Designing an antibody against a YozE SAM-like protein

The target is a YozE SAM-like domain-containing protein from Roseococcus, and the sequence used may be a single domain of it. Its site brings together helical and loop residues from both ends of the chain. The binder is an antibody Fv. Every statement about structure or binding here rests on computation, not on experiment.

Target sequence: MLSFQEYVETCRFEDSPEADFVQRAQADGRVAGASSWEELREYLEGELNADAEEMEAAKSVWQAFEQAQVR

Starting design: VH: EVQLVESGGGLVQPDGSLRLSCAVSGYSDLRDLQMNWIRQAPGKGLEWVASVLLRGVFAYNPSVKGRITISRDDSKNTFYLQMNSLRAEDTAVYYCARLYQDDDYVFLDVWGQGTLVTVSS VL: DIQLTQSPSSLSASVGDRVTITCRASQSLSYDGRNYLNWYQQKPGKAPKLLIYAASTLQSGVPSRFSGSGSGTDFTLTISSLQPEDFATYYCQQGEIVLPTFGQGTKVEIK

In silico complex, binder last:
Amino acid sequence: MLSFQEYVETCRFEDSPEADFVQRAQADGRVAGASSWEELREYLEGELNADAEEMEAAKSVWQAFEQAQVR
Amino acid sequence: EVQLVESGGGLVQPDGSLRLSCAVSGYSDLRDLQMNWIRQAPGKGLEWVASVLLRGVFAYNPSVKGRITISRDDSKNTFYLQMNSLRAEDTAVYYCARLYQDDDYVFLDVWGQGTLVTVSS
Amino acid sequence: DIQLTQSPSSLSASVGDRVTITCRASQSLSYDGRNYLNWYQQKPGKAPKLLIYAASTLQSGVPSRFSGSGSGTDFTLTISSLQPEDFATYYCQQGEIVLPTFGQGTKVEIK
């Protein structure tokens, strides 16, 4: 099973808000270490005050992470 | 029927660069195709190098991070593997292989013939 | 990350022999009745070829003397009666995620 941390360490998006979010995840262990979308969303909104663009990028990255496995 | 053909291999000096190609035929939209670059050093096993995934995502083996870049040209139905700062351990046959994925299973069902990269002084 | 260990690393066998190769995963490759383990055959100088996916499903065109079994962490590829064209190296590969992991390979040689 692929963890979100493993995904953000190995996967890259072309220049985009998703790429910017992946850079934040690589720099913040609580972002990369999220075990669910709910946990990640709550941290980004509640503690990092992520704006709407970053929240959409994070959701897009999380969806791509989910598509990277069939389990 | 999907077919993959690698090219661009050859002899290169250490610290040199080389661009490999994976030409795709029998497929209408390269953006829907997922594929892996797999390499095999002489007498050794298969090693994953890099992937083209859905949603504009590329993935790289940490062992080649920062030295290898994937790109594609949709008008030529071709994926590229740009390899820089080449080392002796990069000597291998390089394959491209289609990643089949549905809701249940993932496997590599179509492979090219491979292209040999030799890094020697 | 999942490690795959094959046994044996090599074997010698005669035409007509029954050959068994094992693949052990560092964590379970089974979920909801599905087994995420694939097998490939590679002959010298040739690309790998998919033989079996989902542990036991034969790819189209693969002879019925090949079979796969197993679940959890332990999987087996069996060739019921080895033929001259079966002398090759066999690889297992985890099919749970899009980023492939291969076993180290098992070379089957003529005795």
């Amino acid at each position: 099973m692929l963890s979100f941390q493993e995904y953000v360490e190995t996967c890259r998006f072309e220049d985009s808000p998703e790429a910017d979010f992946v850079q934040r995840a690589q720099a913040d262990g609580r972002v990369a270490g999220a075990s669910s979308w709910e946990e990640l969303r709550e941290y980004l909104e509640g503690e990092l005050n992520a704006d709407a663009e970053e929240m959409e990028a994070a959701k897009s990255v999380w969806q791509a992470f989910e598509q990277a496995q069939v389990r | 029927e999907v077919q993959l053909v690698e090219s661009g291999g050859g002899l290169v000096q250490p610290d040199g660069s080389l661009r490999l190609s994976c030409a795709v035929s029998g497929y209408s939209d390269l953006r829907d195709l997922q594929m892996n670059w797999i390499r095999q050093a002489p007498g050794k096993g298969l090693e994953w190098v890099a992937s083209v995934l859905l949603r504009g995502v590329f993935a790289y083996n940490p062992s080649v991070k920062g030295r290898i870049t994937i790109s594609r040209d949709d008008s030529k139905n071709t994926f590229y593997l740009q390899m820089n700062s080449l080392r002796a351990e990069d000597t291998a046959v390089y394959y491209c292989a289609r990643l089949y994925q549905d809701d249940d299973y993932v496997f590599l069902d179509v492979w090219g013939q491979g292209t040999l990269v030799t890094v020697s002084s | 990350d999942i490690q795959l260990t094959q046994s044996p690393s090599s074997l010698s066998a005669s035409v007509g022999d029954r050959v068994t190769i094992t693949c052990r995963a560092s964590q379970s490759l089974s979920y909801d009745g599905r087994n995420y383990l694939n097998w490939y055959q590679q002959k010298p100088g040739k690309a790998p070829k998919l033989l079996i996916y989902a542990a036991s499903t034969l790819q189209s065109g693969v002879p019925s003397r090949f079979s796969g079994s197993g679940s959890g962490t332990d999987f087996t590829l069996t060739i019921s009666s080895l033929q001259p064209e079966d002398f090759a190296t066999y690889y297992c590969q985890q099919g749970e995620i899009v980023l492939p992991t291969f076993g180290q390979g098992t070379k089957v040689e003529i005795k």

Numbering runs sequentially along each chain, not by an antibody scheme. Binder residues are marked VH or VL, and unmarked residues belong to the target. At the start, CDR-H2 of VH lies along Thr10 to Glu14 and also reaches Ser60 and Ala64. CDR-H3 touches Gln67 and Val70, while CDR-L1 and CDR-L3 of VL meet the target's termini. Each mutant is built on the current lead, initially this design, and compared with it.

We begin with VH Arg55Lys + Tyr60Arg. VH Arg55 hydrogen-bonds to Ser60 and rests on Ala64, while VH Tyr60 makes a backbone hydrogen bond with Thr10 and lies against Arg12. The mutant ranks far worse, with no reliably modelled complex. A positive charge placed beside Arg12 may be repelled, though the shorter lysine could also contribute.

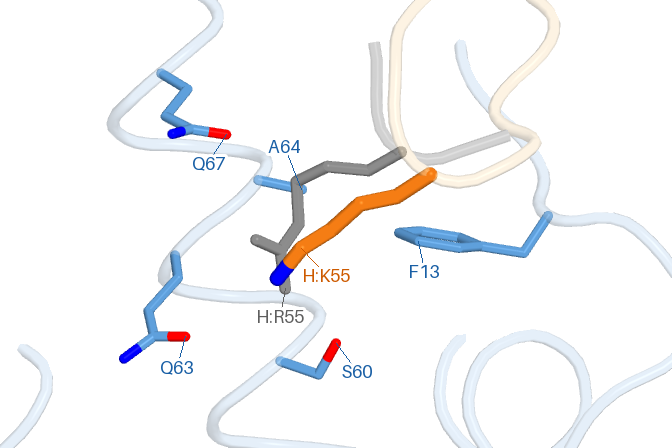
VH Arg55Lys near Ser60, Gln63 and Ala64, with the old side chain gray, the new one orange and target residues blue. These views use one predicted model apiece and draw its polar contacts as dashes; only those that persist from model to model count as bonds in the text.

In VH Tyr60Glu + VL Glu96Met, the same tyrosine changes along with a CDR-L3 glutamate that salt-bridges to Arg71 and hydrogen-bonds to the backbones of Met1 and Val70. The pair is predicted to be beneficial and becomes the current lead. VH Glu60 forms a salt bridge with Arg12. VL Met96 gives up the Arg71 bridge but packs against Met1 and Val70, keeping the backbone bond to the latter. Charge complementarity and added nonpolar contact are both plausible causes.

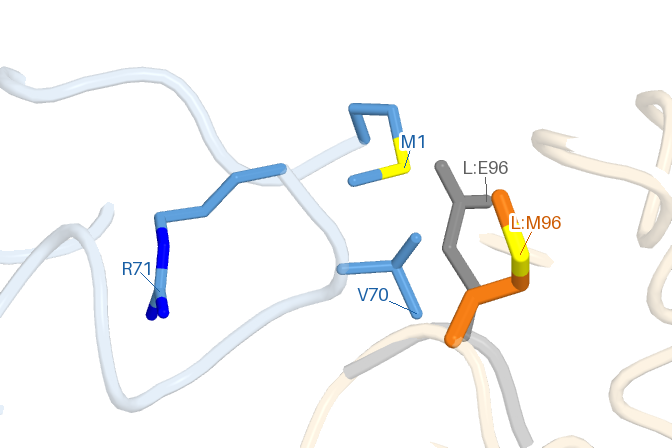
VL Glu96Met with Met1, Val70 and Arg71.

Next is VH Leu53Asp + Phe58Tyr + VL Tyr31Trp. VH Leu53 has no stable contact, VH Phe58 pairs with the Arg12 backbone and leans on Arg12 and Glu14, and VL Tyr31 covers Val70 and Arg71, hydrogen-bonding to the latter's backbone. This is a far poorer predicted binder. VH Tyr58 keeps the old contacts, VL Trp31 loses the hydrogen bond, and VH Asp53 only grazes Tyr7. CDR-H2 also loses its packing on Cys11 and a backbone bond to Glu14, suggesting that the loop shifts.

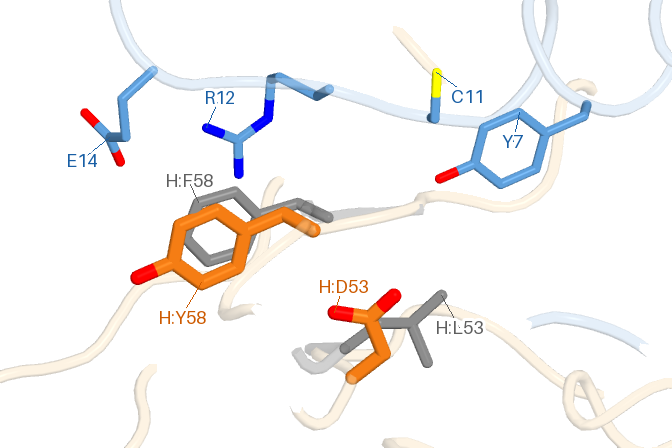
VH Phe58Tyr + Leu53Asp with Tyr7, Cys11, Arg12 and Glu14.

VH Leu53Phe + Phe58Pro + VL Tyr31His revisits those positions, including the backbone pairing with Arg12. It comes out far behind in the prediction, and its placement is uncertain. Proline has no amide hydrogen to donate, so it may break that pairing.

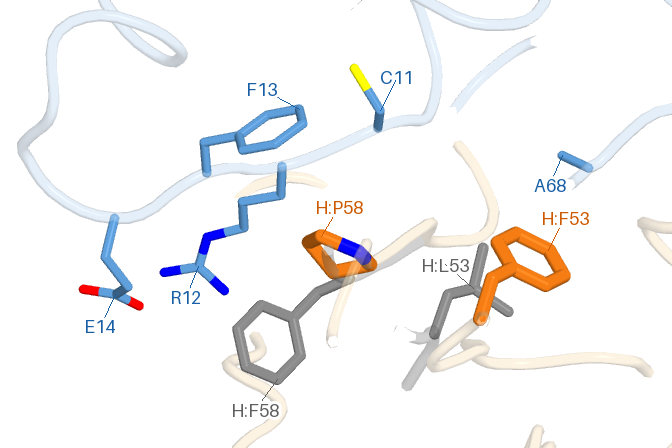
VH Phe58Pro + Leu53Phe near Cys11, Arg12, Phe13 and Glu14.

VH Gly56Val + Phe58Glu + VL Val98Met alters a glycine backbone-bonded to Glu14, the phenylalanine on Arg12 and Glu14, and a valine that both touches and backbone-bonds to Ala68. It is predicted to be strongly deleterious. No dependable complex emerges, so causes are speculative, but VH Glu58 could be repelled by Glu14.

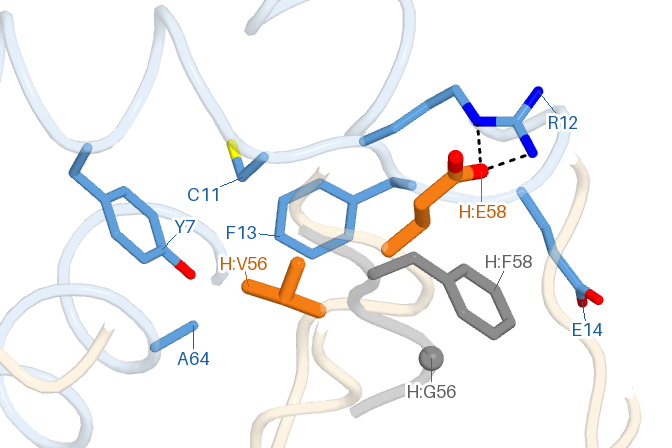
VH Phe58Glu + Gly56Val near Arg12, Phe13 and Glu14.

VH Gly56Ala + Val57Leu + VL Tyr31Asn changes that glycine, the neighbouring valine on Cys11 and Phe13, and the tyrosine over Val70 and Arg71. It ranks far worse, without a trustworthy binding mode. Two enlarged residues may distort CDR-H2, while asparagine offers less packing surface than tyrosine.

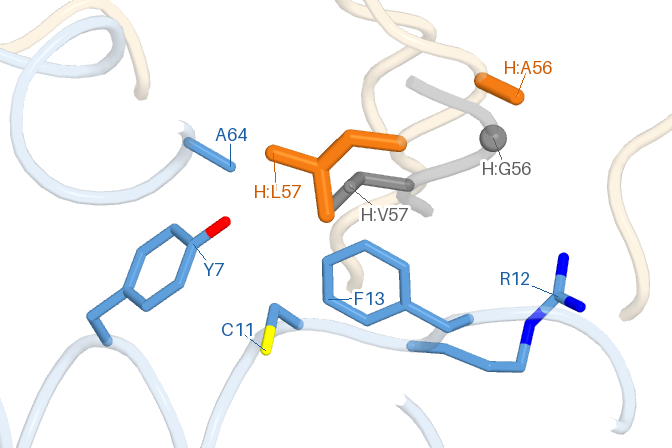
VH Val57Leu + Gly56Ala near Tyr7, Cys11 and Phe13.

VH Arg55Tyr + Ala59Phe puts aromatic rings in place of an arginine resting on Ala64 and an alanine against Thr10 and Cys11. The prediction puts it far behind and settles on no clear arrangement. There may be no room for a ring where the alanine sits.

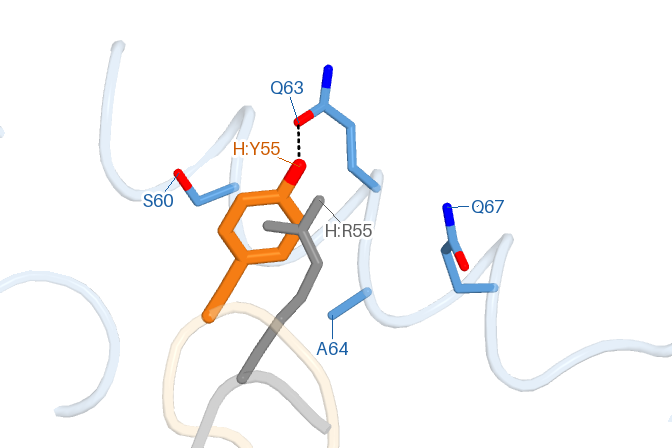
VH Arg55Tyr near Ser60, Gln63, Ala64 and Gln67.

In VL Gln27Leu + Gly95Phe, the glutamine being replaced hydrogen-bonds to the Met1 backbone and the glycine just brushes Val70. The pair is predicted to diminish binding sharply, and the complex cannot be modelled with confidence. Leucine's side chain cannot make that bond, and phenylalanine may crowd CDR-L3.

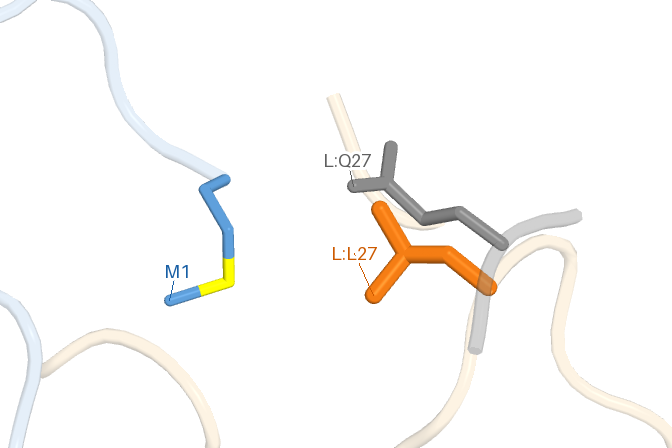
VL Gln27Leu near Met1.

VH Phe58Ile + VL Tyr36Phe + Leu99Trp changes the ring on Arg12 and Glu14, a tyrosine against Val70, and a leucine that scarcely reaches Thr10. It is predicted to boost binding, and all three mutations pass into the current lead. VL Trp99 spans Leu2, Tyr7, Thr10 and Cys11, and VL Phe36 stays on Val70. VH Ile58 keeps both Arg12 contacts, although CDR-H2 lets go of Glu14. VH Arg55 leaves Ala64 and bonds to the Ser60 backbone. The large indole filling a mostly nonpolar patch is the likeliest gain, but it is not tested alone.

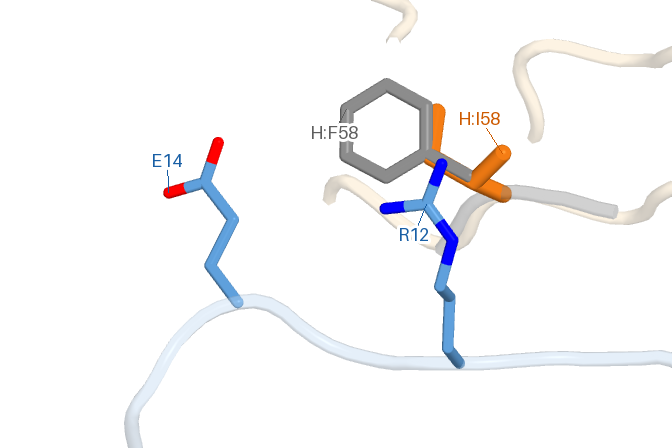
VH Phe58Ile with Arg12 and Glu14.

Consider VL Arg34Ile + Phe36Leu + Val98Ile. The arginine hydrogen-bonds to the Arg71 backbone, the phenylalanine touches Val70, and the valine holds Ala68. The mutant ranks far worse. VL Leu36 and VL Ile98 preserve their contacts, but VL Ile34 has none that persists. VL Tyr31 and VL Met96 stop packing on Val70, and VL Ile97 leaves Gln69, so the hold on the target's tail appears to loosen.

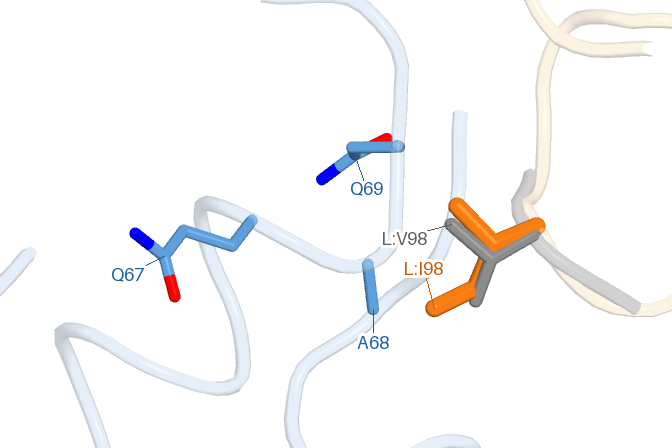
VL Val98Ile with Gln67, Ala68 and Gln69.

VH Leu54Ile + Ile58Phe + Glu60Met replaces a leucine with no lasting contact, the isoleucine on Arg12, and the glutamate bridging to Arg12. This is a poorer predicted binder. The backbone bonds to Arg12 and Thr10 survive, VH Phe58 packs on Glu14 instead, and VH Ile54 skims Gln67. VH Met60 touches Arg12 but cannot pair with its charge, which probably accounts for part of the loss.

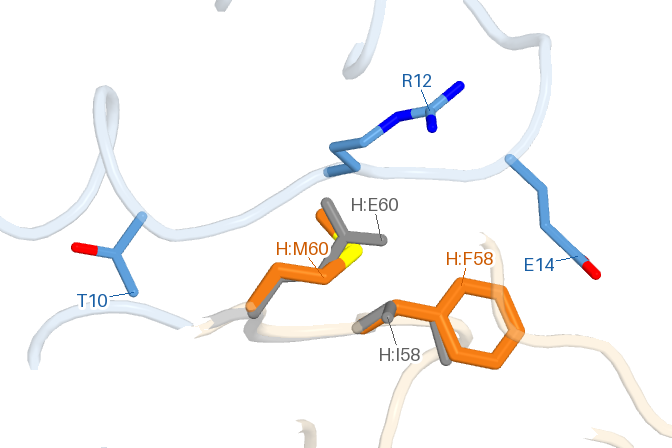
VH Ile58Phe + Glu60Met with Thr10, Arg12 and Glu14.

VH Arg55Glu + VL Met96Phe changes the arginine bonded to the side chain and backbone of Ser60, and the methionine on Val70. It comes out behind in the prediction. VL Phe96 reproduces the methionine's contacts, whereas VH Glu55 disengages and VH Gln101 loses its bond to the Gln67 backbone. Those missing hydrogen bonds seem the more likely cause.

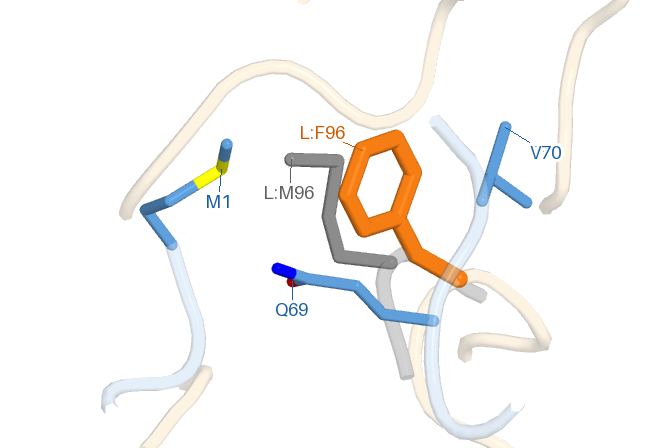
VL Met96Phe with Met1, Gln69 and Val70.

VH Gln101Glu + VL Trp99Tyr alters that CDR-H3 link to Gln67 and the tryptophan on Leu2, Tyr7, Thr10 and Cys11. It is predicted to be strongly deleterious, yielding no convincing complex. Glutamate cannot donate a hydrogen bond as glutamine can, and tyrosine may cover the patch less well.

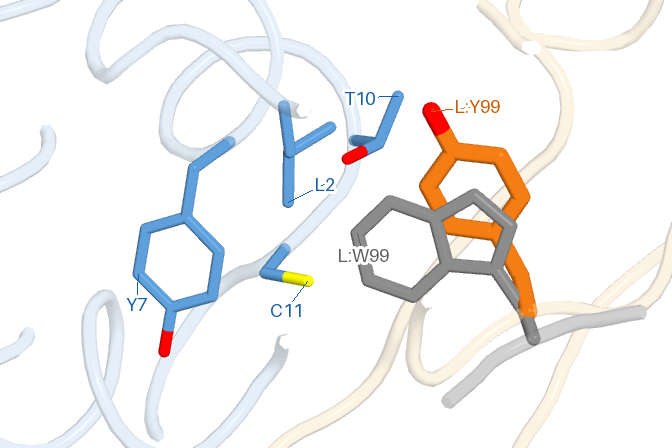
VL Trp99Tyr near Leu2, Tyr7, Thr10 and Cys11.

VH Arg55Lys + VL Trp99Leu changes the partner of Ser60 and the same broadly packed tryptophan. It ranks worse. VH Lys55 only brushes Phe13, Ser60 and Gln63, and VL Leu99 again hardly meets Thr10. Either loss could matter, and lysine's charge alone does not seem to reproduce arginine's hydrogen bonding.

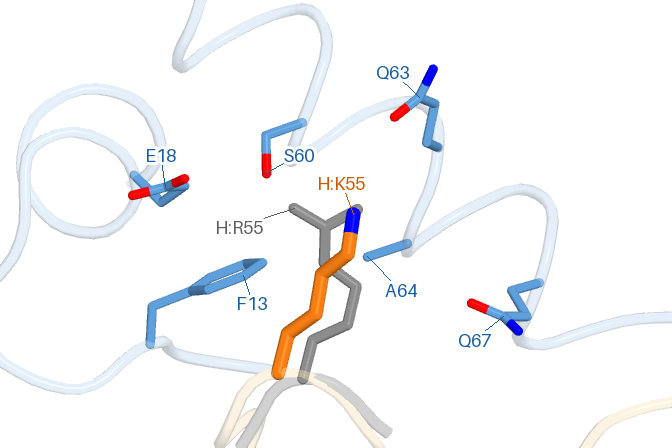
VH Arg55Lys with Phe13, Ser60 and Gln63.

VH Arg55Lys + Glu60Ile + VL Arg34Asn replaces the polar partners of Ser60, Arg12 and Arg71. The predicted binder is far poorer. Neither VH Lys55 nor VL Asn34 holds a contact, VH Ile60 keeps only its backbone bond to Thr10, and VH Ile58 no longer packs on Arg12. Losing three separate polar anchors plausibly explains the size of the drop.

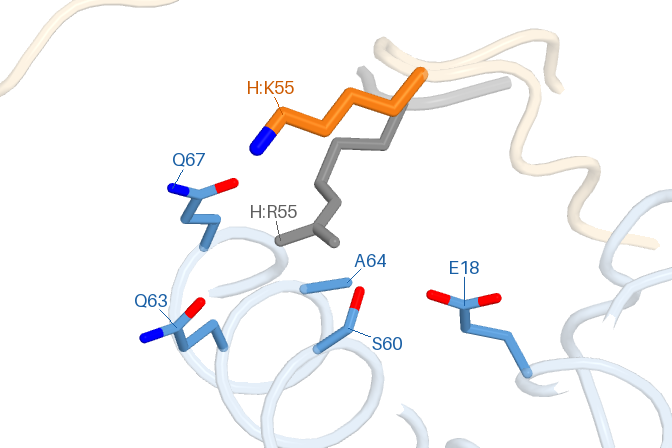
VH Arg55Lys with Ser60, Gln63, Ala64 and Gln67.

VH Gly56Leu + VL Tyr31Trp + Phe36Pro changes a glycine now only grazing Arg12, the tyrosine on Met1, Val70 and Arg71, and the phenylalanine on Val70. It is predicted to diminish binding. VH Leu56 reaches Glu14 and VH Asp103 gains a backbone bond to Arg71. However, VL Trp31 misses Met1, VL Pro36 loses contact, and VL Met96 shifts its packing from Val70 to Met1. Thinner cover of Val70 may outweigh the gains.

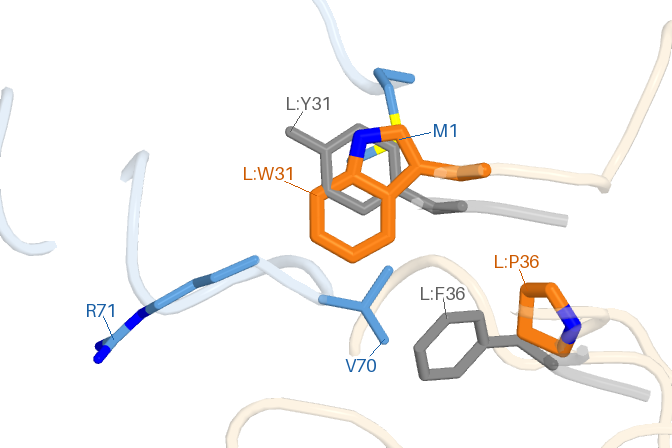
VL Tyr31Trp + Phe36Pro with Met1, Val70 and Arg71.

The best design overall therefore carries VH Phe58Ile + Tyr60Glu and VL Tyr36Phe + Glu96Met + Leu99Trp. It ranks far better than the start, and its interface is modelled with confidence.

Final design: VH: EVQLVESGGGLVQPDGSLRLSCAVSGYSDLRDLQMNWIRQAPGKGLEWVASVLLRGVIAENPSVKGRITISRDDSKNTFYLQMNSLRAEDTAVYYCARLYQDDDYVFLDVWGQGTLVTVSS VL: DIQLTQSPSSLSASVGDRVTITCRASQSLSYDGRNFLNWYQQKPGKAPKLLIYAASTLQSGVPSRFSGSGSGTDFTLTISSLQPEDFATYYCQQGMIVWPTFGQGTKVEIK

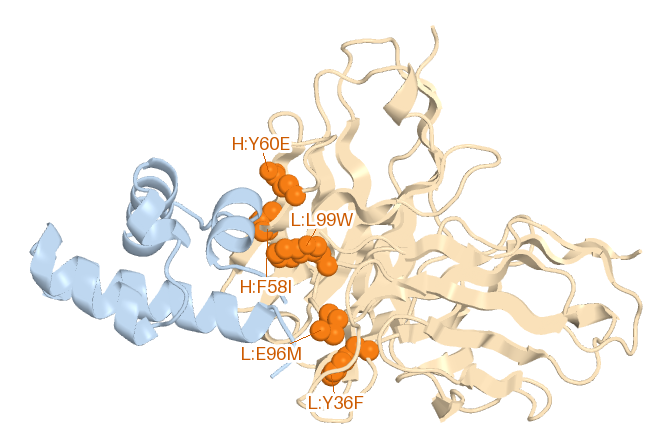
The whole final complex, with the target pale blue, the binder pale orange and side chains that differ from the start as orange spheres.

Since the mutations always come in groups, preferences at single positions remain inferences. Along Thr10 to Phe13, the predictions favor backbone pairing with CDR-H2, supported by small nonpolar residues at VH 57 and 59, isoleucine at VH 58, and a glutamate at VH 60 facing Arg12. They favor a large aromatic, tryptophan, at VL 99 over Leu2, Tyr7, Thr10 and Cys11. Around Val70 they favor aromatic or nonpolar side chains at VL 31, 36 and 96, with VL Ile97 and VL Val98 holding Gln69 and Ala68. They also favor keeping the hydrogen-bonding side chains of VH Arg55, VH Gln101, VL Gln27 and VL Arg34. What they suggest avoiding is shortening those arginines, removing or reversing the charge opposite Arg12, adding bulk at VH 56, VH 59 or VL 95, and putting proline at VH 58 or VL 36.